How does a small protein hold on to a surface that mixes exposed backbone, greasy side chains and charges? That is the problem posed by our target, a bacterial NADAR family protein. Its site offers a strand to pair with, hydrophobic patches on helices and loops, and scattered lysines and arginines.

The target's sequence is: MEQFMMYRKAICFHDNNIAVQILETGDAVRIKDLGRHVSGYDENLWNGVRQLVVYEGLLAKFSQNDKLQEQLKATGNTVLAECAVKDRIWGIGLSMNDPDRFDRTKWKGQNLLGYALMMVRDRL

We start from this 92-residue minibinder: KREKITFLVFLDEDDIEEQFSPEQRRQLLNAIRSGNYDPDAPFPPSASAFFDDDDDDDWIPVIFRLRDPDDDEVIVIAFLSPSLLLSLLLSQ

Nothing here is measured in a lab: the structures are computed, and each effect is judged from the predicted interface. Every variant is built on the running best and compared with it.

## F10Y, Q19E and L66Y

At the outset, binder F10, in the first strand, rests against target E82 and L113. Loop residue Q19 hydrogen-bonds through its backbone to target N97, and L66, in the second strand, grazes target M96.

Carrying F10Y, Q19E and L66Y, the binder is predicted to interact more strongly with the target, so this becomes the running best. Y10 keeps the E82 contact, E19 hydrogen-bonds to the M96 backbone, and Y66 reaches target R101 with a hydrogen bond that leucine cannot offer. Binder N36 also gains one to target K67. These polar contacts may help, but we cannot credit any single replacement.

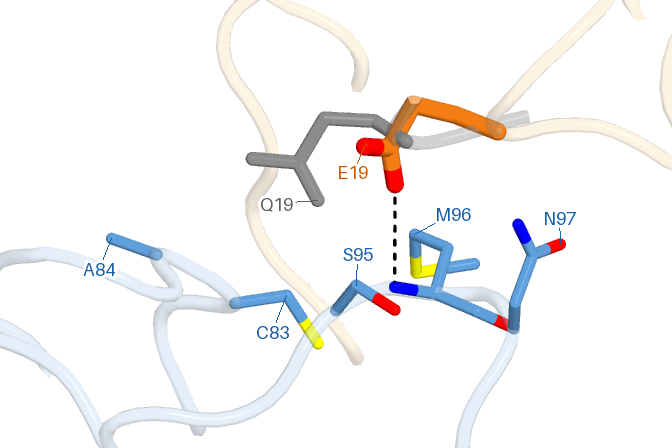
Q19E beside target C83, A84, S95, M96 and N97, with the old side chain gray, the new one orange and target residues blue. The close-ups each come from a single predicted structure, whose polar contacts are dashed; the text goes by what most predictions agree on, which may be fewer bonds.

## Y37L

Next, leucine replaces Y37, a binder loop residue that only brushes target K67 and Q71.

Y37L may render the binder far less potent at binding, according to the prediction. L37 makes no lasting target contact, and its neighbors N36 and A41 let go of target K67 and L68. The tyrosine's own contacts hardly explain this; perhaps it holds the loop in shape.

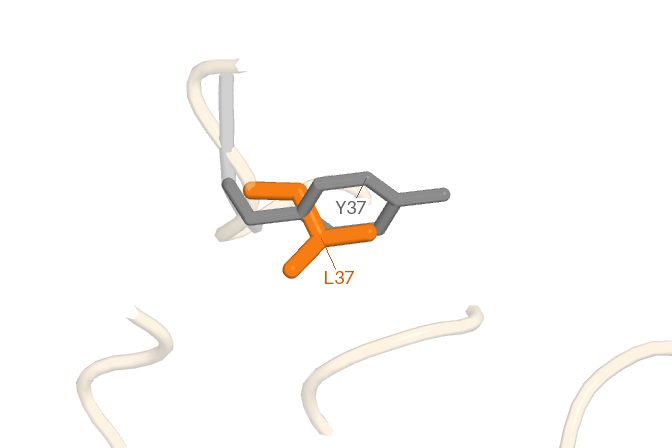
Y37L, with the old binder overlaid on the new pose and no target residue near enough to draw.

## Q24W, D53N and D55Q

Binder Q24, in the first helix, sits lightly against target M96 and R101. In a loop, D53 makes a backbone hydrogen bond to target K32 and a salt bridge with target R36, while D55 skims K32.

The computed outcome of Q24W, D53N and D55Q is a large loss in engagement. W24 packs against M96, but N53 only grazes K32 and Q55 has no stable partner. Binder E18 and E19 also lose their previous hydrogen bonds. The bulky tryptophan or the removed charges could be responsible.

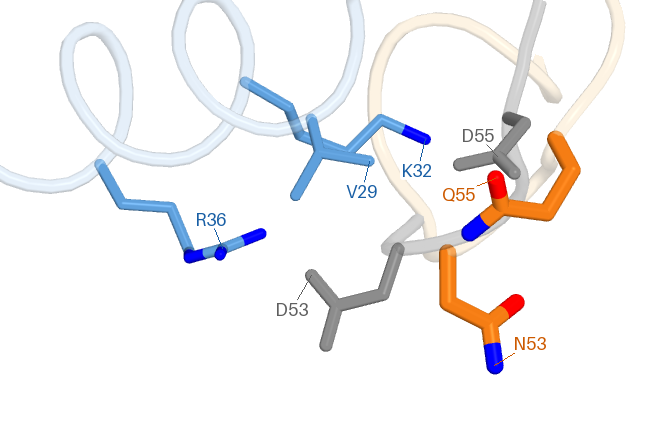
D53N and D55Q near target V29, K32 and R36.

## D40A

Here alanine replaces binder D40, a loop residue in faint contact with target N65.

Relative to the running best, D40A is predicted to bind about the same. A40 is just as marginal, suggesting that the carboxylate contributes little. We keep the aspartate.

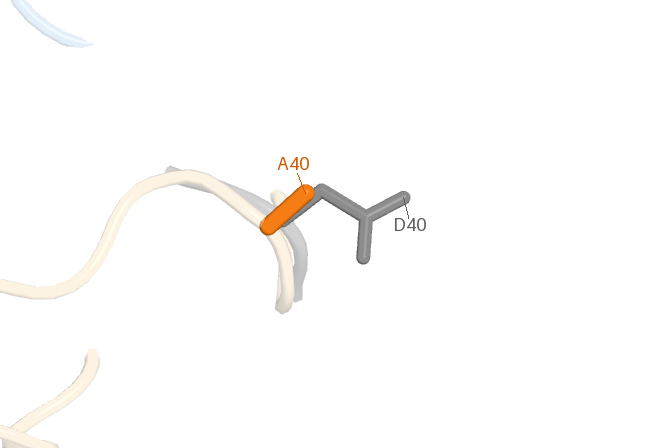
D40A, with no target residue close enough to show.

## F51Q

Binder loop residue F51, which lies against target W46 and R50, becomes glutamine.

With F51Q, the modelled interaction roughly matches that of the running best. Q51 loses W46 but still packs against R50 and now hydrogen-bonds to it, so a polar contact may compensate for the ring. The replacement is not retained.

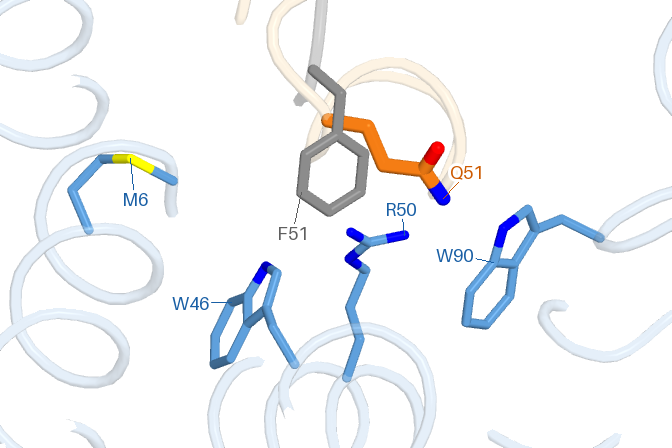
F51Q among target M6, W46, R50 and W90.

## L8N

Now to the binder's first strand, where asparagine replaces L8. The leucine pairs its backbone with target A81 and C83 and packs against A81 and E82.

L8N is expected to make the binder much less potent. The backbone pairing and E82 contact survive, but packing on A81 goes, and binder N36, D38 and A41 lose their contacts with target K67 and L68. A polar amide is probably a poor fit for space that leucine fills.

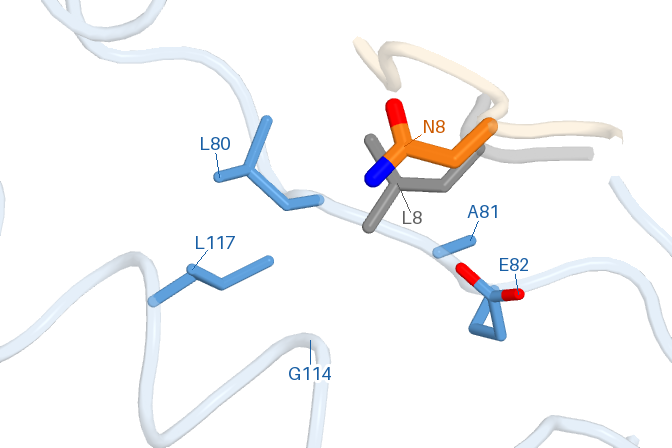
L8N alongside target L80, A81, E82, G114 and L117.

## D71G

Binder D71, in the third strand, just reaches target F102. This variant makes it glycine.

For predicted engagement, D71G brings essentially no change. G71 has no consistent target contact, so the aspartate seems peripheral, and the running best stands.

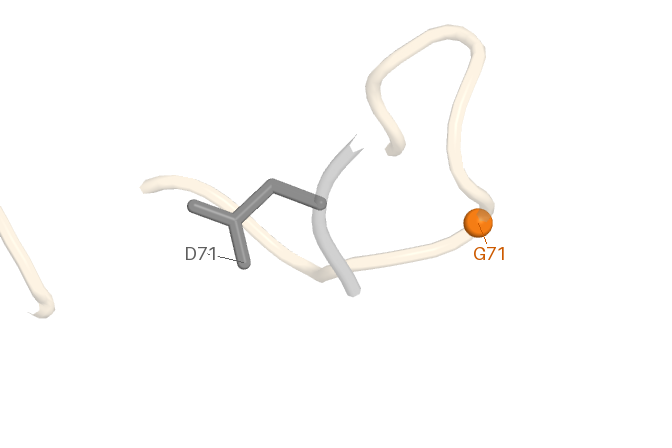
D71G, with the old binder superimposed on the new pose and no target residue within drawing range.

## Y37H

We return to binder Y37, with its light touch on target K67 and Q71, and try histidine.

Y37H probably binds far worse, the prediction says. H37 finds no steady partner, and, as with leucine, the binder loses the N36 bond to target K67 and the packing of T6 on target T75. Neither a smaller ring nor an aliphatic side chain substitutes, which suggests a structural role for tyrosine's size and shape.

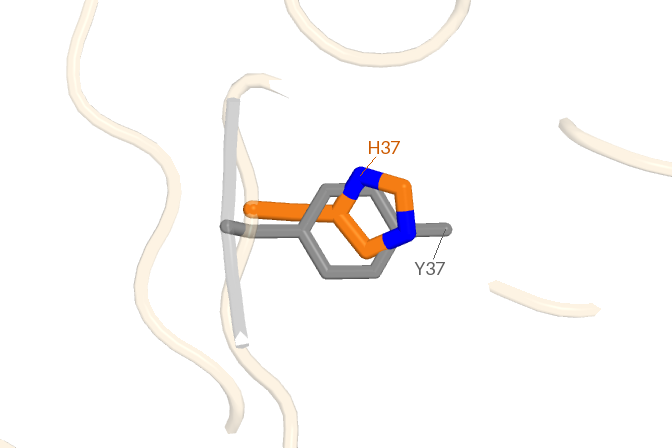
Y37H, with the old binder laid over the new pose and no target residue close enough to appear.

## F7I, V9A and D38T

In the binder's first strand, F7 contacts target A81, C83, M96, R101 and F102, and V9 leans on M96. Loop residue D38 lies against target K67.

Carrying F7I, V9A and D38T, the binder forms a predicted interaction about as strong as that of the running best. I7 retains only C83 and M96, and A9 barely reaches them. However, T38 adds packing on target L68 and a hydrogen bond to Q71, while binder E3 engages target F102. Gains may offset losses; none of these replacements goes forward.

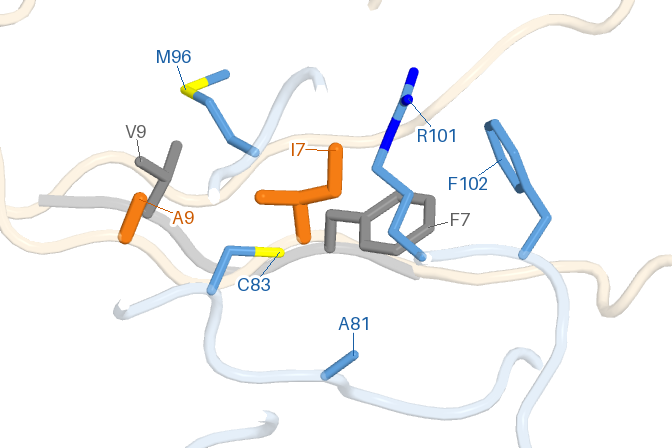
F7I and V9A facing target A81, C83, M96, R101 and F102.

## D53F

Recall that binder D53 bonds to target K32 and pairs its charge with target R36. Here it becomes phenylalanine.

In the model, D53F leaves the binder about equally potent. F53 gives up both interactions and merely brushes target E2 and A28. The salt bridge therefore looks dispensable, and its loss alone is unlikely to explain the earlier variant containing D53N. We stay with D53.

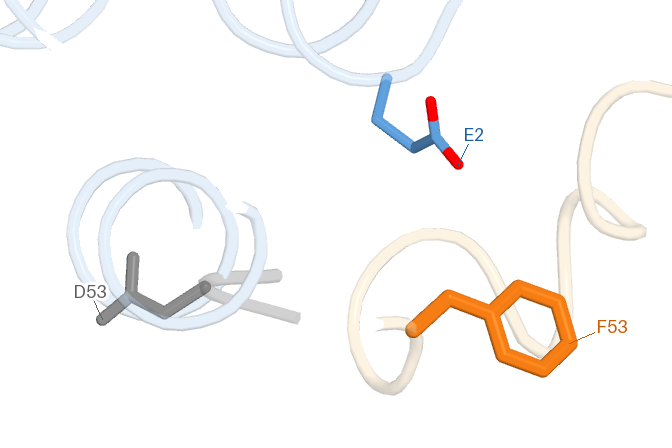
D53F near target E2, with the old binder overlaid on the new pose.

## K4E, F7M and Y66L

Binder K4, just before the first strand, pairs its backbone with target V79. F7 occupies the patch around target M96 and F102, and Y66 hydrogen-bonds to target R101.

Together, K4E, F7M and Y66L give a computed loss in engagement. E4 keeps the pairing and adds contact with target T78, and M7 keeps all of phenylalanine's partners except A81. L66 only grazes M96. The missing R101 bond is a plausible cause, though it is not tested alone.

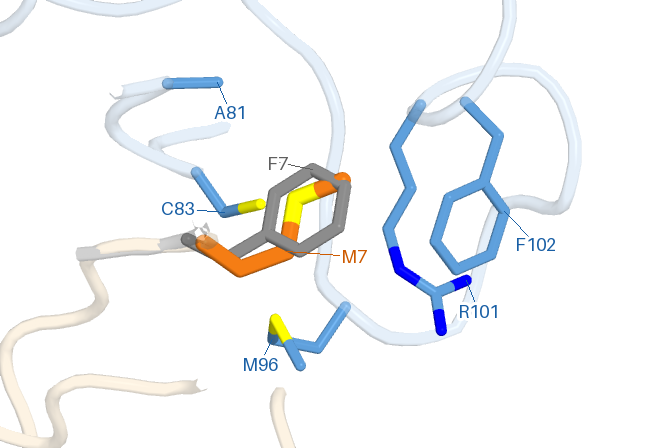
F7M against target A81, C83, M96, R101 and F102.

## T6Y, E19H and Y66W

Binder T6 pairs with the backbone of target V79 and A81, packs against T75 and L80, and hydrogen-bonds to T78. Binder E19 bonds to the backbone of target M96, and Y66 to target R101.

With T6Y, E19H and Y66W, predicted binding is far worse. The model cannot place the binder reliably, so we have no new contacts to interpret. Tyrosine might crowd the threonine's snug site, but either other replacement could contribute.

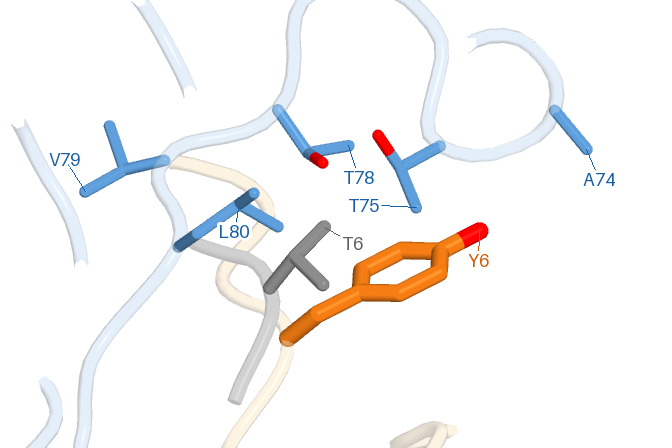
T6Y with target A74, T75, T78, V79 and L80.

## Y37K, F50M and F51L

These are all binder loop positions. Y37 skims target K67 and Q71, F50 rests on target M5 and V54, and F51 on target W46 and R50.

Carrying Y37K, F50M and F51L, the binder has a much weaker modelled interaction, and its pose shifts. K37 lacks a lasting contact, M50 moves to target M1, L58 and K61, and L51 moves to V54. Given the other results at position 37, losing the tyrosine could suffice, so we cannot judge the phenylalanines separately.

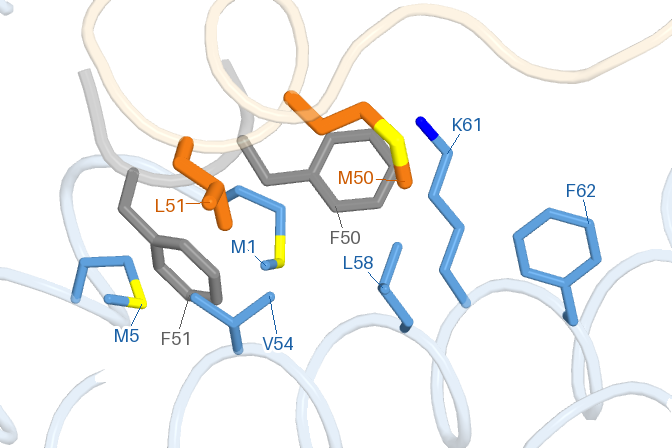
F50M and F51L near target M1, M5, V54, L58, K61 and F62, with the old binder superimposed on the new pose.

## A49G

Glycine now replaces binder A49, a loop residue with no regular target partner.

A49G is expected to leave potency about where it is. G49 has no partner either, so the methyl group appears unimportant. The running best keeps its alanine.

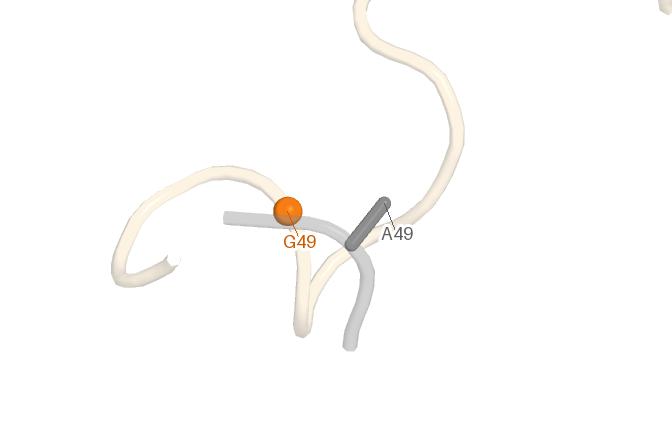
A49G, with no target residue near enough to display.

## F20N

Binder F20 packs against target M96 from a loop. This variant makes it asparagine.

The predicted result of F20N is a large loss in engagement. N20 only brushes target N97, and neighboring binder E19 loses its bond to the M96 backbone. Methionine offers a nonpolar surface, which the ring probably covers far better than a small amide can.

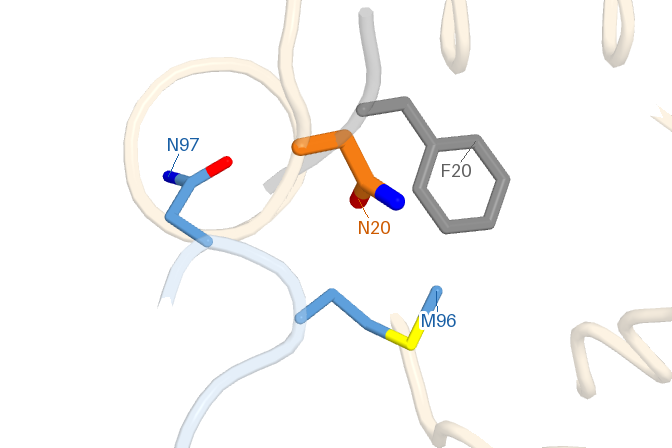
F20N beside target M96 and N97.

## D54K, D55G and Y66I

In the binder's acidic loop, D54 makes a backbone hydrogen bond to target K32, and D55 grazes the same lysine. Binder Y66 bonds to target R101.

With D54K, D55G and Y66I, the model suggests the binder probably binds worse. K54 and G55 make no stable contact, and I66 barely reaches target M96 and R101. A new salt bridge from binder E18 to target K86 does not make up the difference. Again the R101 bond disappears, although placing a lysine near K32 could also hurt.

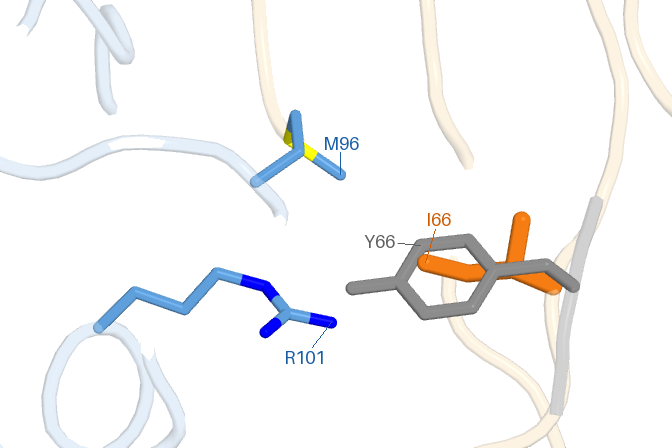
Y66I near target M96 and R101, with the old binder laid over the new pose.

## D68E

Binder D68, in the second strand, packs against target F102. Glutamate lengthens it by one methylene.

Carrying D68E, the binder is predicted to interact more strongly than the running best, and takes its place. E68 keeps the F102 contact and adds a salt bridge with target R101. The extra reach probably lets the same charge meet the arginine more comfortably.

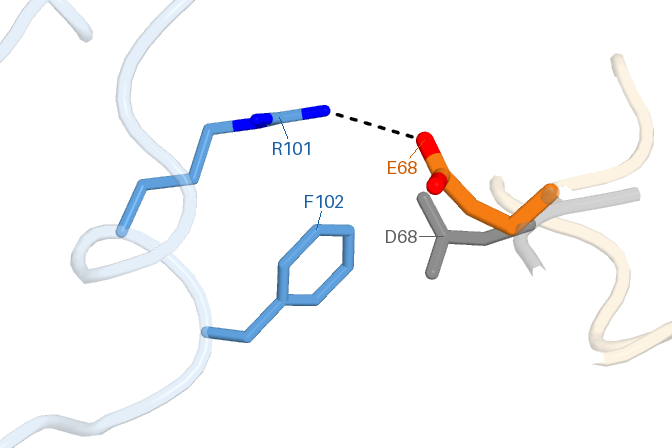
D68E beside target R101 and F102.

## What the target wants

The overall best design carries F10Y, Q19E, L66Y and D68E. Its predicted binding is far better than the start's, with a confidently modelled interface.

Its sequence is: KREKITFLVYLDEDDIEEEFSPEQRRQLLNAIRSGNYDPDAPFPPSASAFFDDDDDDDWIPVIFRYREPDDDEVIVIAFLSPSLLLSLLLSQ

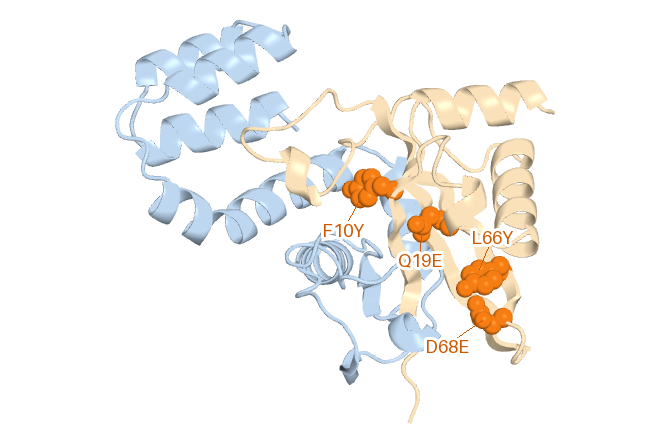
The whole final complex, with the target pale blue, the binder pale orange and side chains that differ from the start as orange spheres.

The predictions favor a binder strand, residues 4 to 8, that pairs with target V79, A81 and C83 and presents a nonpolar leucine at position 8. Small, polar T6 suits its site, and hydrophobic side chains at 7 and 9 join F20 around target M96. Target R101 appears to want polar partners with reach: glutamate at binder position 68 and, less certainly, tyrosine at 66. Binder F43 and F50 cover the hydrophobic surface of the target's helices, though neither is tested alone.

The predictions argue against small polar replacements at binder positions 8 and 20, and against replacing Y37, however little target it touches. For further changes, they leave more room at binder positions 40, 49, 51, 53 and 71.